Editing a nanobody against the globin domain of Yersinia pestis flavohemoprotein

The target is the globin domain of flavohemoprotein from Yersinia pestis, and the binder is a nanobody, numbered sequentially rather than by an antibody scheme.

Target sequence: MLDTQTIAIVKSTIPLLAATGPKLTAHFYERMFKHHPELKNIFNMSNQSSGDQREALFNAICAYATNIENLAALLPTVERIAQKHTSLNIQPEHYPIVGEHLIATLDELFSPGQAVLDAWAKAYGVLADVFIQRES

Starting nanobody: QVQLVESGGGLVRTGGSLRLSCAASGSVSSDDIFKWYRQAPGLQREWIATILDKDSILYASSVEGRFTGSRENEETVYLYLNNLEPEDTAVYYCEVRLSDTEENYWGQGTQVTVSS

In silico complex, binder last:
Amino acid sequence: MLDTQTIAIVKSTIPLLAATGPKLTAHFYERMFKHHPELKNIFNMSNQSSGDQREALFNAICAYATNIENLAALLPTVERIAQKHTSLNIQPEHYPIVGEHLIATLDELFSPGQAVLDAWAKAYGVLADVFIQRES
Amino acid sequence: QVQLVESGGGLVRTGGSLRLSCAASGSVSSDDIFKWYRQAPGLQREWIATILDKDSILYASSVEGRFTGSRENEETVYLYLNNLEPEDTAVYYCEVRLSDTEENYWGQGTQVTVSS
Repeated sequence: MLDTQTIAIVKSTIPLLAATGPKLTAHFYERMFKHHPELKNIFNMSNQSSGDQREALFNAICAYATNIENLAALLPTVERIAQKHTSLNIQPEHYPIVGEHLIATLDELFSPGQAVLDAWAKAYGVLADVFIQRES
Repeated sequence: QVQLVESGGGLVRTGGSLRLSCAASGSVSSDDIFKWYRQAPGLQREWIATILDKDSILYASSVEGRFTGSRENEETVYLYLNNLEPEDTAVYYCEVRLSDTEENYWGQGTQVTVSS
């Protein structure tokens, strides 16, 4: 699915993720809701605490990066998330919006270079396709 | 257009401290994001810190606990370097990313040299 170079680049960012913690996902949500206020209703209805939501997303990003070579290990987690997305009426067109702001967040926080941004965009696209297939 | 000037570098002994400053000239706002990087000879540029605002600062693991960033105002950020070691020897660069245009501007750098 993902090539060896993309995997290596994504895994090389794990120390950056460790340095940021939930501040990464806090910036992500702030940026996304600034550009897409309509998504607040979807995400607010799915989480009673913004702190819990930020931490949960951060942990999911870390788990994905750590297990990127073996996505089969993540299938039970993917199924639980897909069921939640369906109950929240998450649509396929939301995934590109999320991806755009995730990549922009990495760029704004770290300026890691185009190779890193491209690797994460490709990795996110694979994950988004899995969710879209499971939710359709 | 924005110009950045770093200052405060110099020669310091192991265990010493320095304060680097980065001053922007031109139109910057509180929403713009400052970053600190360093580049040792022959190595790739290394991200050190990102300063979002006075309360929201991110650090690379290699410097966490020893370096502290701060933002004095819209145009000026600092990097306090403590417990310096010879491997901290590098040219230190400031970058600002304008939130509205997504353009990045870089300073020319300030040299930090840590002697044994």

The site is mostly helical. On the target, Leu16, Ala19, Thr20, Lys23 and Arg31 form one side, and the stretch from Asp107 to Ser111 forms the other. The nanobody meets it with all three CDR loops and the framework residues Tyr37 and Trp47. All structures and binding changes described here are computed, and none has been checked by experiment. Each design carries one edit to the reference, which is the best design so far and initially the starting nanobody.

1. The first design changes arginine 97 to proline in CDR3. The arginine forms a salt bridge with the target's Asp107 and rests against Glu108. The edit is predicted to be strongly deleterious, and the reference stands. No reliable complex emerges, possibly because proline both removes a polar side chain and constrains the backbone at the base of the loop.

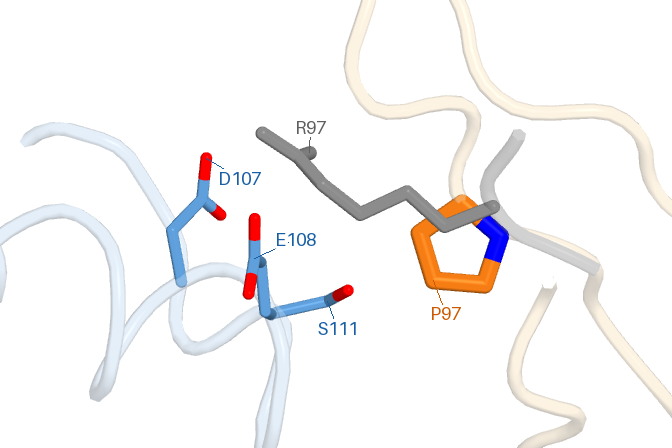
Arginine 97 to proline, laid onto the reference pose near Asp107, Glu108 and Ser111, with the old side chain in gray, the new one in orange and target residues in blue. Here and below, any dashes link polar atoms that lie close in one sampled model; the text counts only contacts that most of the models share.

2. In CDR2, leucine 58 lies against the target's Thr20, Lys23 and Leu109, and this design changes it to serine. Predicted binding is weaker, so the edit is dropped. Ser58 touches only the target's Phe110, and the binder's Arg97 loses its salt bridge, although its Lys35 and Trp47 gain contacts. A small polar side chain probably covers this largely nonpolar patch less well.

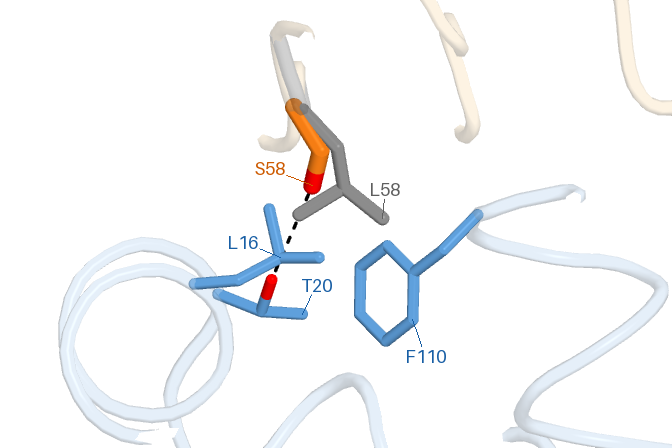
Leucine 58 to serine near the target's Leu16, Thr20 and Phe110, with the old binder laid onto the new pose.

3. The edit of threonine 50 to asparagine alters a CDR2 residue that sits against the target's Leu109 and hydrogen-bonds to its backbone. This is expected to hurt greatly and is not kept. The model finds no dependable binding arrangement. Asparagine can also donate a hydrogen bond, but its longer reach may not suit so close a contact.

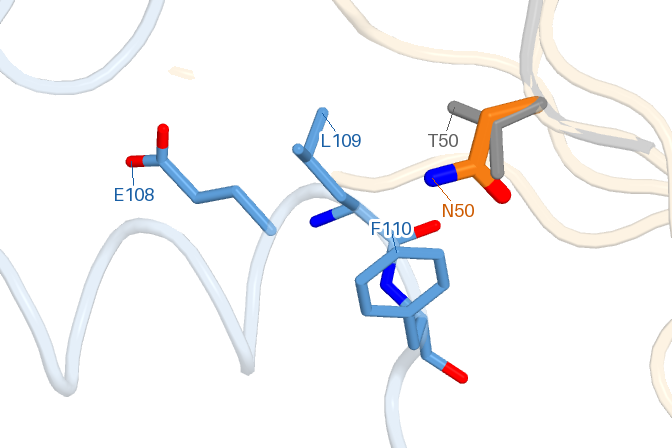
Threonine 50 to asparagine, laid onto the reference pose beside the target's Glu108, Leu109 and Phe110.

4. Serine 99, in CDR3, has no consistent contact with the target and is changed to lysine. The edit is predicted to be beneficial, and this design becomes the reference. Lys99 forms a salt bridge with the target's Glu30, while its backbone hydrogen-bonds to the target's Lys34. The binder's Lys35 and Trp47 gain contacts and its Arg97 releases Asp107, but the same shifts occur in design 2, so the new reach toward Glu30 and Lys34 is the likelier explanation.

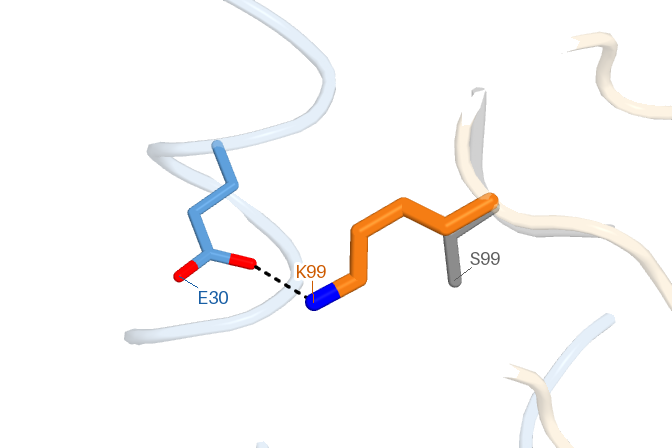
Serine 99 to lysine beside the target's Glu30, with the old binder laid onto the new pose.

5. This design changes threonine 50 to proline, at the residue that hydrogen-bonds to the backbone of the target's Leu109. By the model it is much less likely to bind, and the reference is unchanged. No trustworthy pose is obtained. Proline has no hydrogen-bond donor and may also distort the strand leading into CDR2.

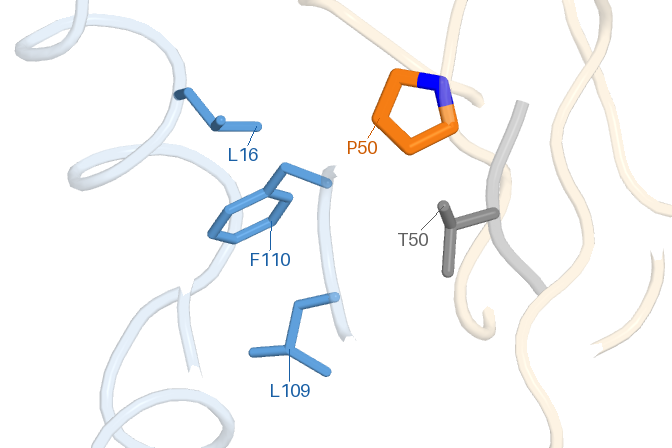
Threonine 50 to proline, with the target's Leu16, Leu109 and Phe110.

6. The same contact with the target's Leu109 is next edited from threonine 50 to leucine. The change is predicted to be very harmful and is discarded. Again the complex cannot be placed with confidence. Since amide, cyclic and larger nonpolar side chains all fare alike, the position seems to need threonine's combination of a hydroxyl and a compact shape.

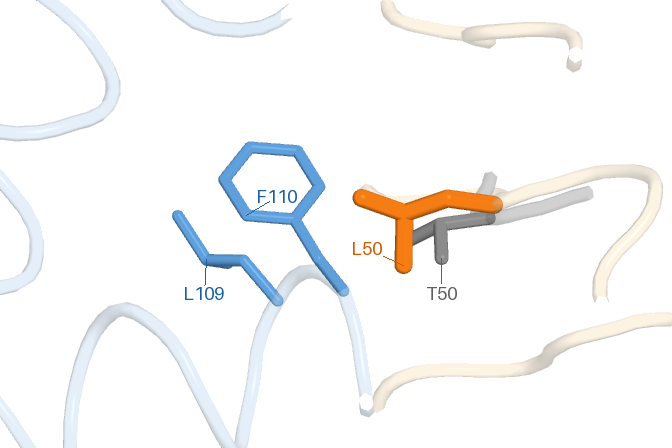
Threonine 50 to leucine, next to the target's Leu109 and Phe110.

7. Serine 56, a CDR2 residue touching the target's Lys23, is changed to threonine. Predicted binding is much stronger, and the design takes over as the reference. Thr56 hydrogen-bonds to Lys23, perhaps because its branched side chain holds the hydroxyl in a more favorable orientation. Meanwhile the binder's Leu52 leaves Leu109 and its Glu102 loses a salt bridge with Arg31, so the contacts only partly explain a gain this large.

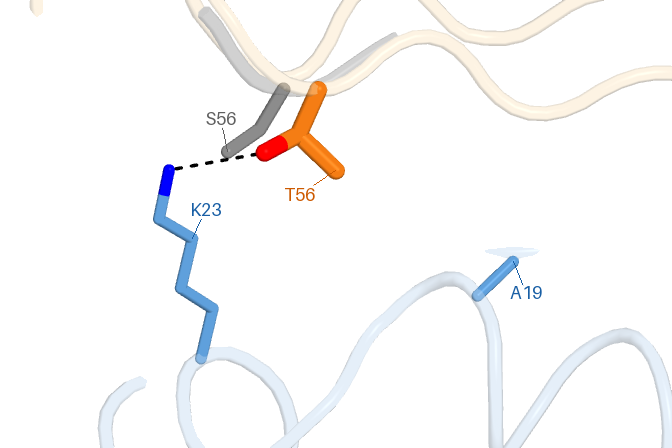
Serine 56 to threonine, with the target's Ala19 and Lys23.

8. In CDR3, the edit of aspartate 100 to glutamate lengthens a residue whose backbone hydrogen-bonds to the target's Lys34. It is predicted to be neutral, and aspartate is retained. Glu100 makes the same bond, as is reasonable for a contact that does not use the side chain.

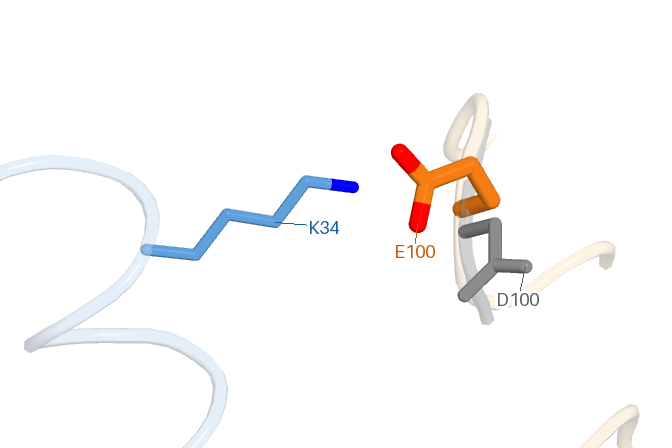
Aspartate 100 to glutamate, beside the target's Lys34.

9. Glutamate 102, also in CDR3, now forms a salt bridge with the target's Lys34 and both touches and hydrogen-bonds to His35. Changing it to methionine is expected to hurt severely, and the reference stays. Met102 lies against the target's Arg31 and His35 but makes neither polar bond. This basic patch appears to need a charged partner more than added nonpolar contact.

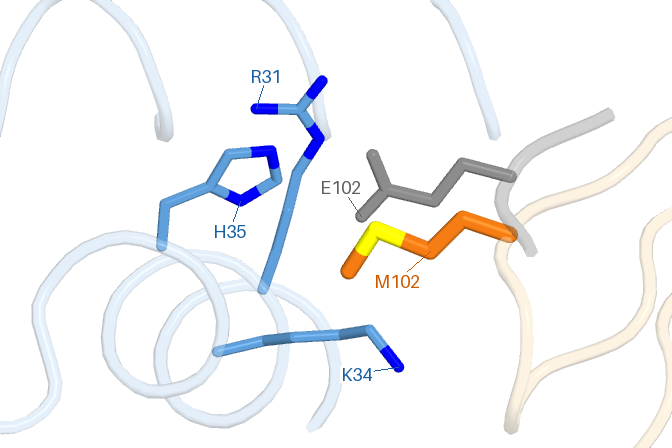
Glutamate 102 to methionine, among the target's Arg31, Lys34 and His35.

10. This design changes aspartate 53 to phenylalanine, at a CDR2 residue that forms a salt bridge with the target's Lys23. Predicted binding is far weaker, so aspartate remains. The ring only grazes Lys23, and the binder's Leu52 and Leu58 lose contact with Lys23 and Ala19, respectively. Leu52 regains the target's Leu109 and Glu102 regains Arg31, but these apparently cannot make up for the lost charge pair.

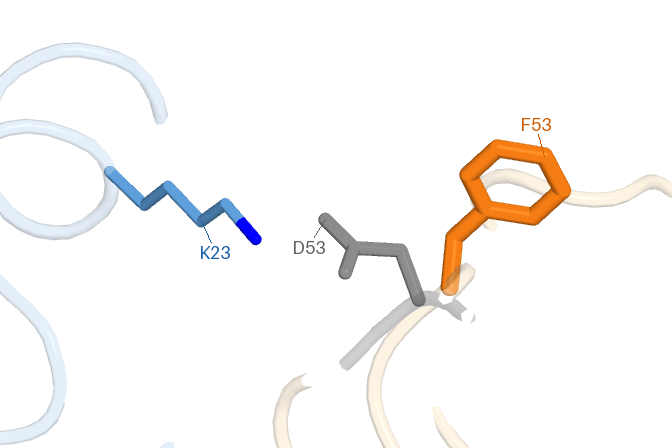
Aspartate 53 to phenylalanine, beside the target's Lys23.

11. The edit of glutamate 102 to aspartate shortens the acid that engages the target's Lys34 and His35. It is predicted to be harmful and is not carried forward. Asp102 keeps the salt bridge with Lys34 but no longer reaches His35, while the binder's Leu52 returns to Leu109. The loss is smaller than with methionine, suggesting that charge and length both contribute.

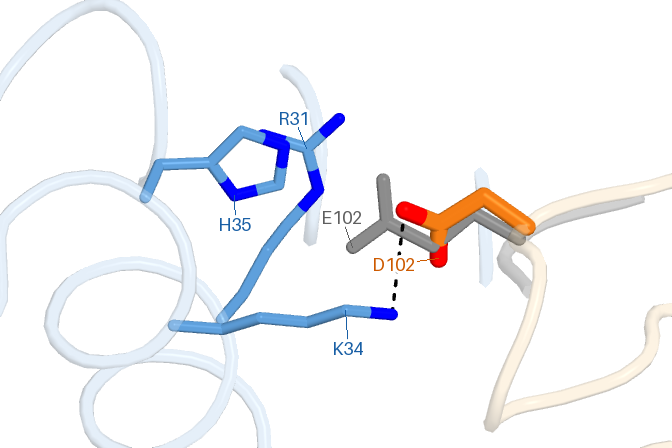
Glutamate 102 to aspartate, with the target's Arg31, Lys34 and His35.

12. Aspartate 100, bonded through its backbone to the target's Lys34, is changed to glutamine. The edit is predicted to be harmless but no improvement, and the reference is kept. The backbone bond persists, and the binder's Leu52 and Leu58 both pick up contact with Leu109 to no evident benefit. Together with design 8, this suggests that neither exact length nor charge matters much here.

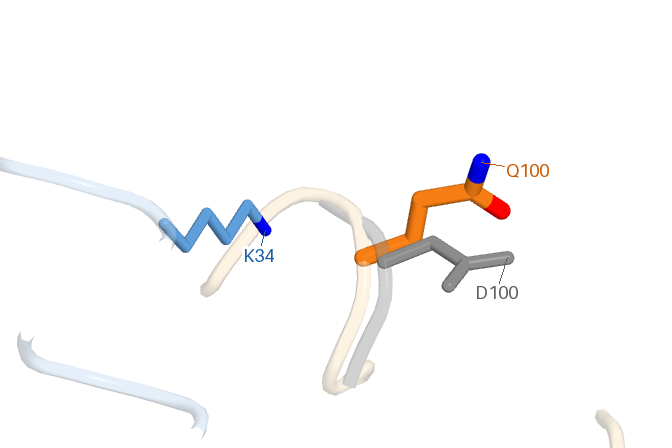
Aspartate 100 to glutamine, beside the target's Lys34.

13. In CDR2, leucine 52 to asparagine replaces a side chain resting on the target's Lys23. The model finds this design far less likely to bind, and it is set aside. It yields no credible pose. Leucine may be needed to cover the nonpolar stem of the lysine or to support the loop, tasks for which an amide is poorly suited.

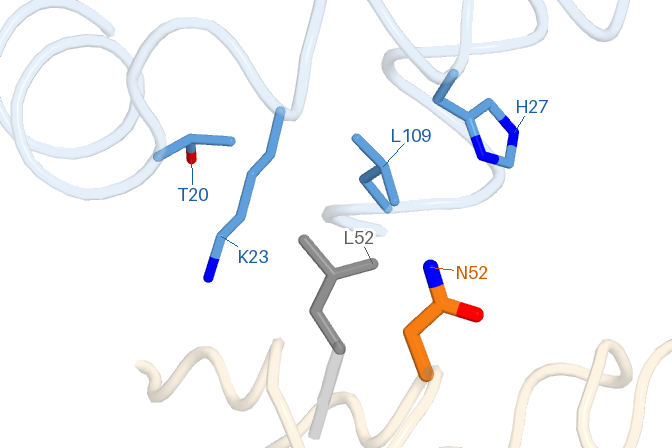
Leucine 52 to asparagine, near the target's Thr20, Lys23, His27 and Leu109.

14. This design changes arginine 97 to histidine. In the current reference, the arginine touches the target's Glu108 and forms a salt bridge with it, but also lies near the positively charged Arg31. The edit is expected to help, and the design becomes the reference. His97 still touches Glu108 and hydrogen-bonds to it. The binder's Glu102 recovers its salt bridge with Arg31 and settles against Lys34, though it also approaches the like-charged Glu108. A mostly neutral histidine probably relieves repulsion from Arg31 while keeping the polar contact that proline cannot offer.

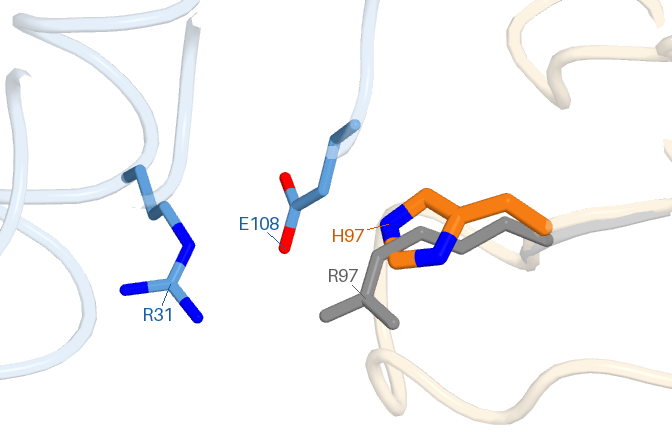
Arginine 97 to histidine, with the target's Arg31 and Glu108.

15. Leucine 58 now lies against the target's Ala19, Thr20 and Phe110, and is changed to glycine. This is predicted to be deleterious, so leucine stays. Gly58 makes no lasting contact, the binder's Leu52 shifts from Lys23 to Thr20, and its Lys35 no longer rests against Glu108. As with serine, the likely cause is the loss of nonpolar bulk.

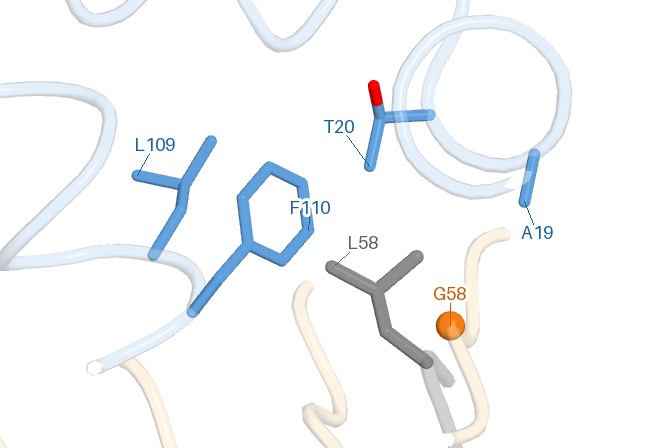
Leucine 58 to glycine, near the target's Ala19, Thr20, Leu109 and Phe110.

16. The edit of aspartate 53 to tryptophan replaces the salt-bridge partner of the target's Lys23. Predicted binding is weaker, and the reference holds. Trp53 finds no stable contact, and the binder's Leu52 also slips off Lys23. Both aromatic replacements give up the charge pair, which probably accounts for both losses, though the contacts do not explain why their sizes differ.

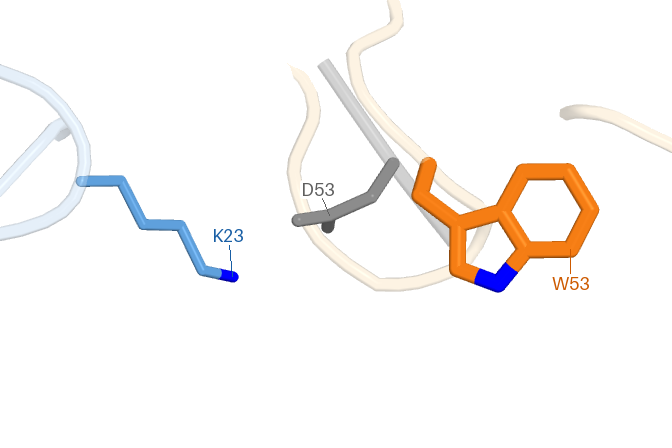
Aspartate 53 to tryptophan, beside the target's Lys23.

The best design overall is design 14, which combines serine 56 to threonine, arginine 97 to histidine and serine 99 to lysine. Its predicted binding is much stronger than that of the starting nanobody, and its interface is modelled with confidence.

Final nanobody: QVQLVESGGGLVRTGGSLRLSCAASGSVSSDDIFKWYRQAPGLQREWIATILDKDTILYASSVEGRFTGSRENEETVYLYLNNLEPEDTAVYYCEVHLKDTEENYWGQGTQVTVSS

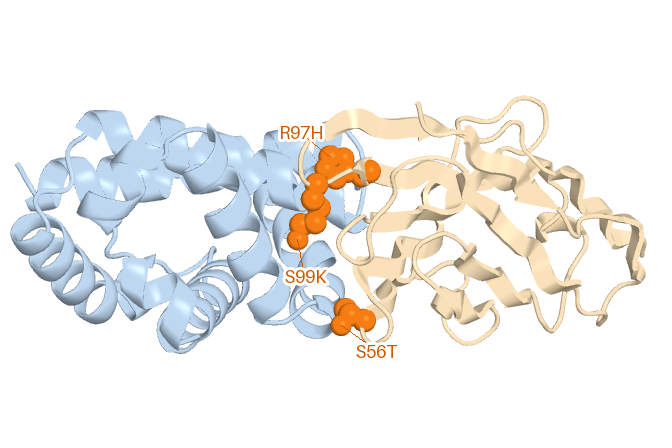
The whole final complex, with the target in pale blue, the binder in pale orange and the side chains that differ from the start as orange spheres.

The predictions favor a binder that surrounds the target's Lys23 with a nonpolar Leu52, an acidic Asp53 and a hydrogen-bonding Thr56. They also favor the bulk of Leu58 over the target's Ala19, Thr20 and Phe110, and a compact Thr50 bonded to the backbone of Leu109. The binder's Lys35, Tyr37 and Trp47 hold the region around the target's Ser111 in the model, but are not tested by any edit.

In CDR3, the predictions favor a long basic side chain at 99 for the target's Glu30, and a full-length glutamate at 102 for Arg31, Lys34 and His35. Position 97 does best with histidine, which bonds to Glu108 without bringing a full positive charge near Arg31, while position 100 accepts each of the polar residues tried. They argue against replacing Thr50, placing proline at 97 or asparagine at 52, shrinking Leu58, putting aromatic rings at 53, and shortening or neutralizing the acid at 102.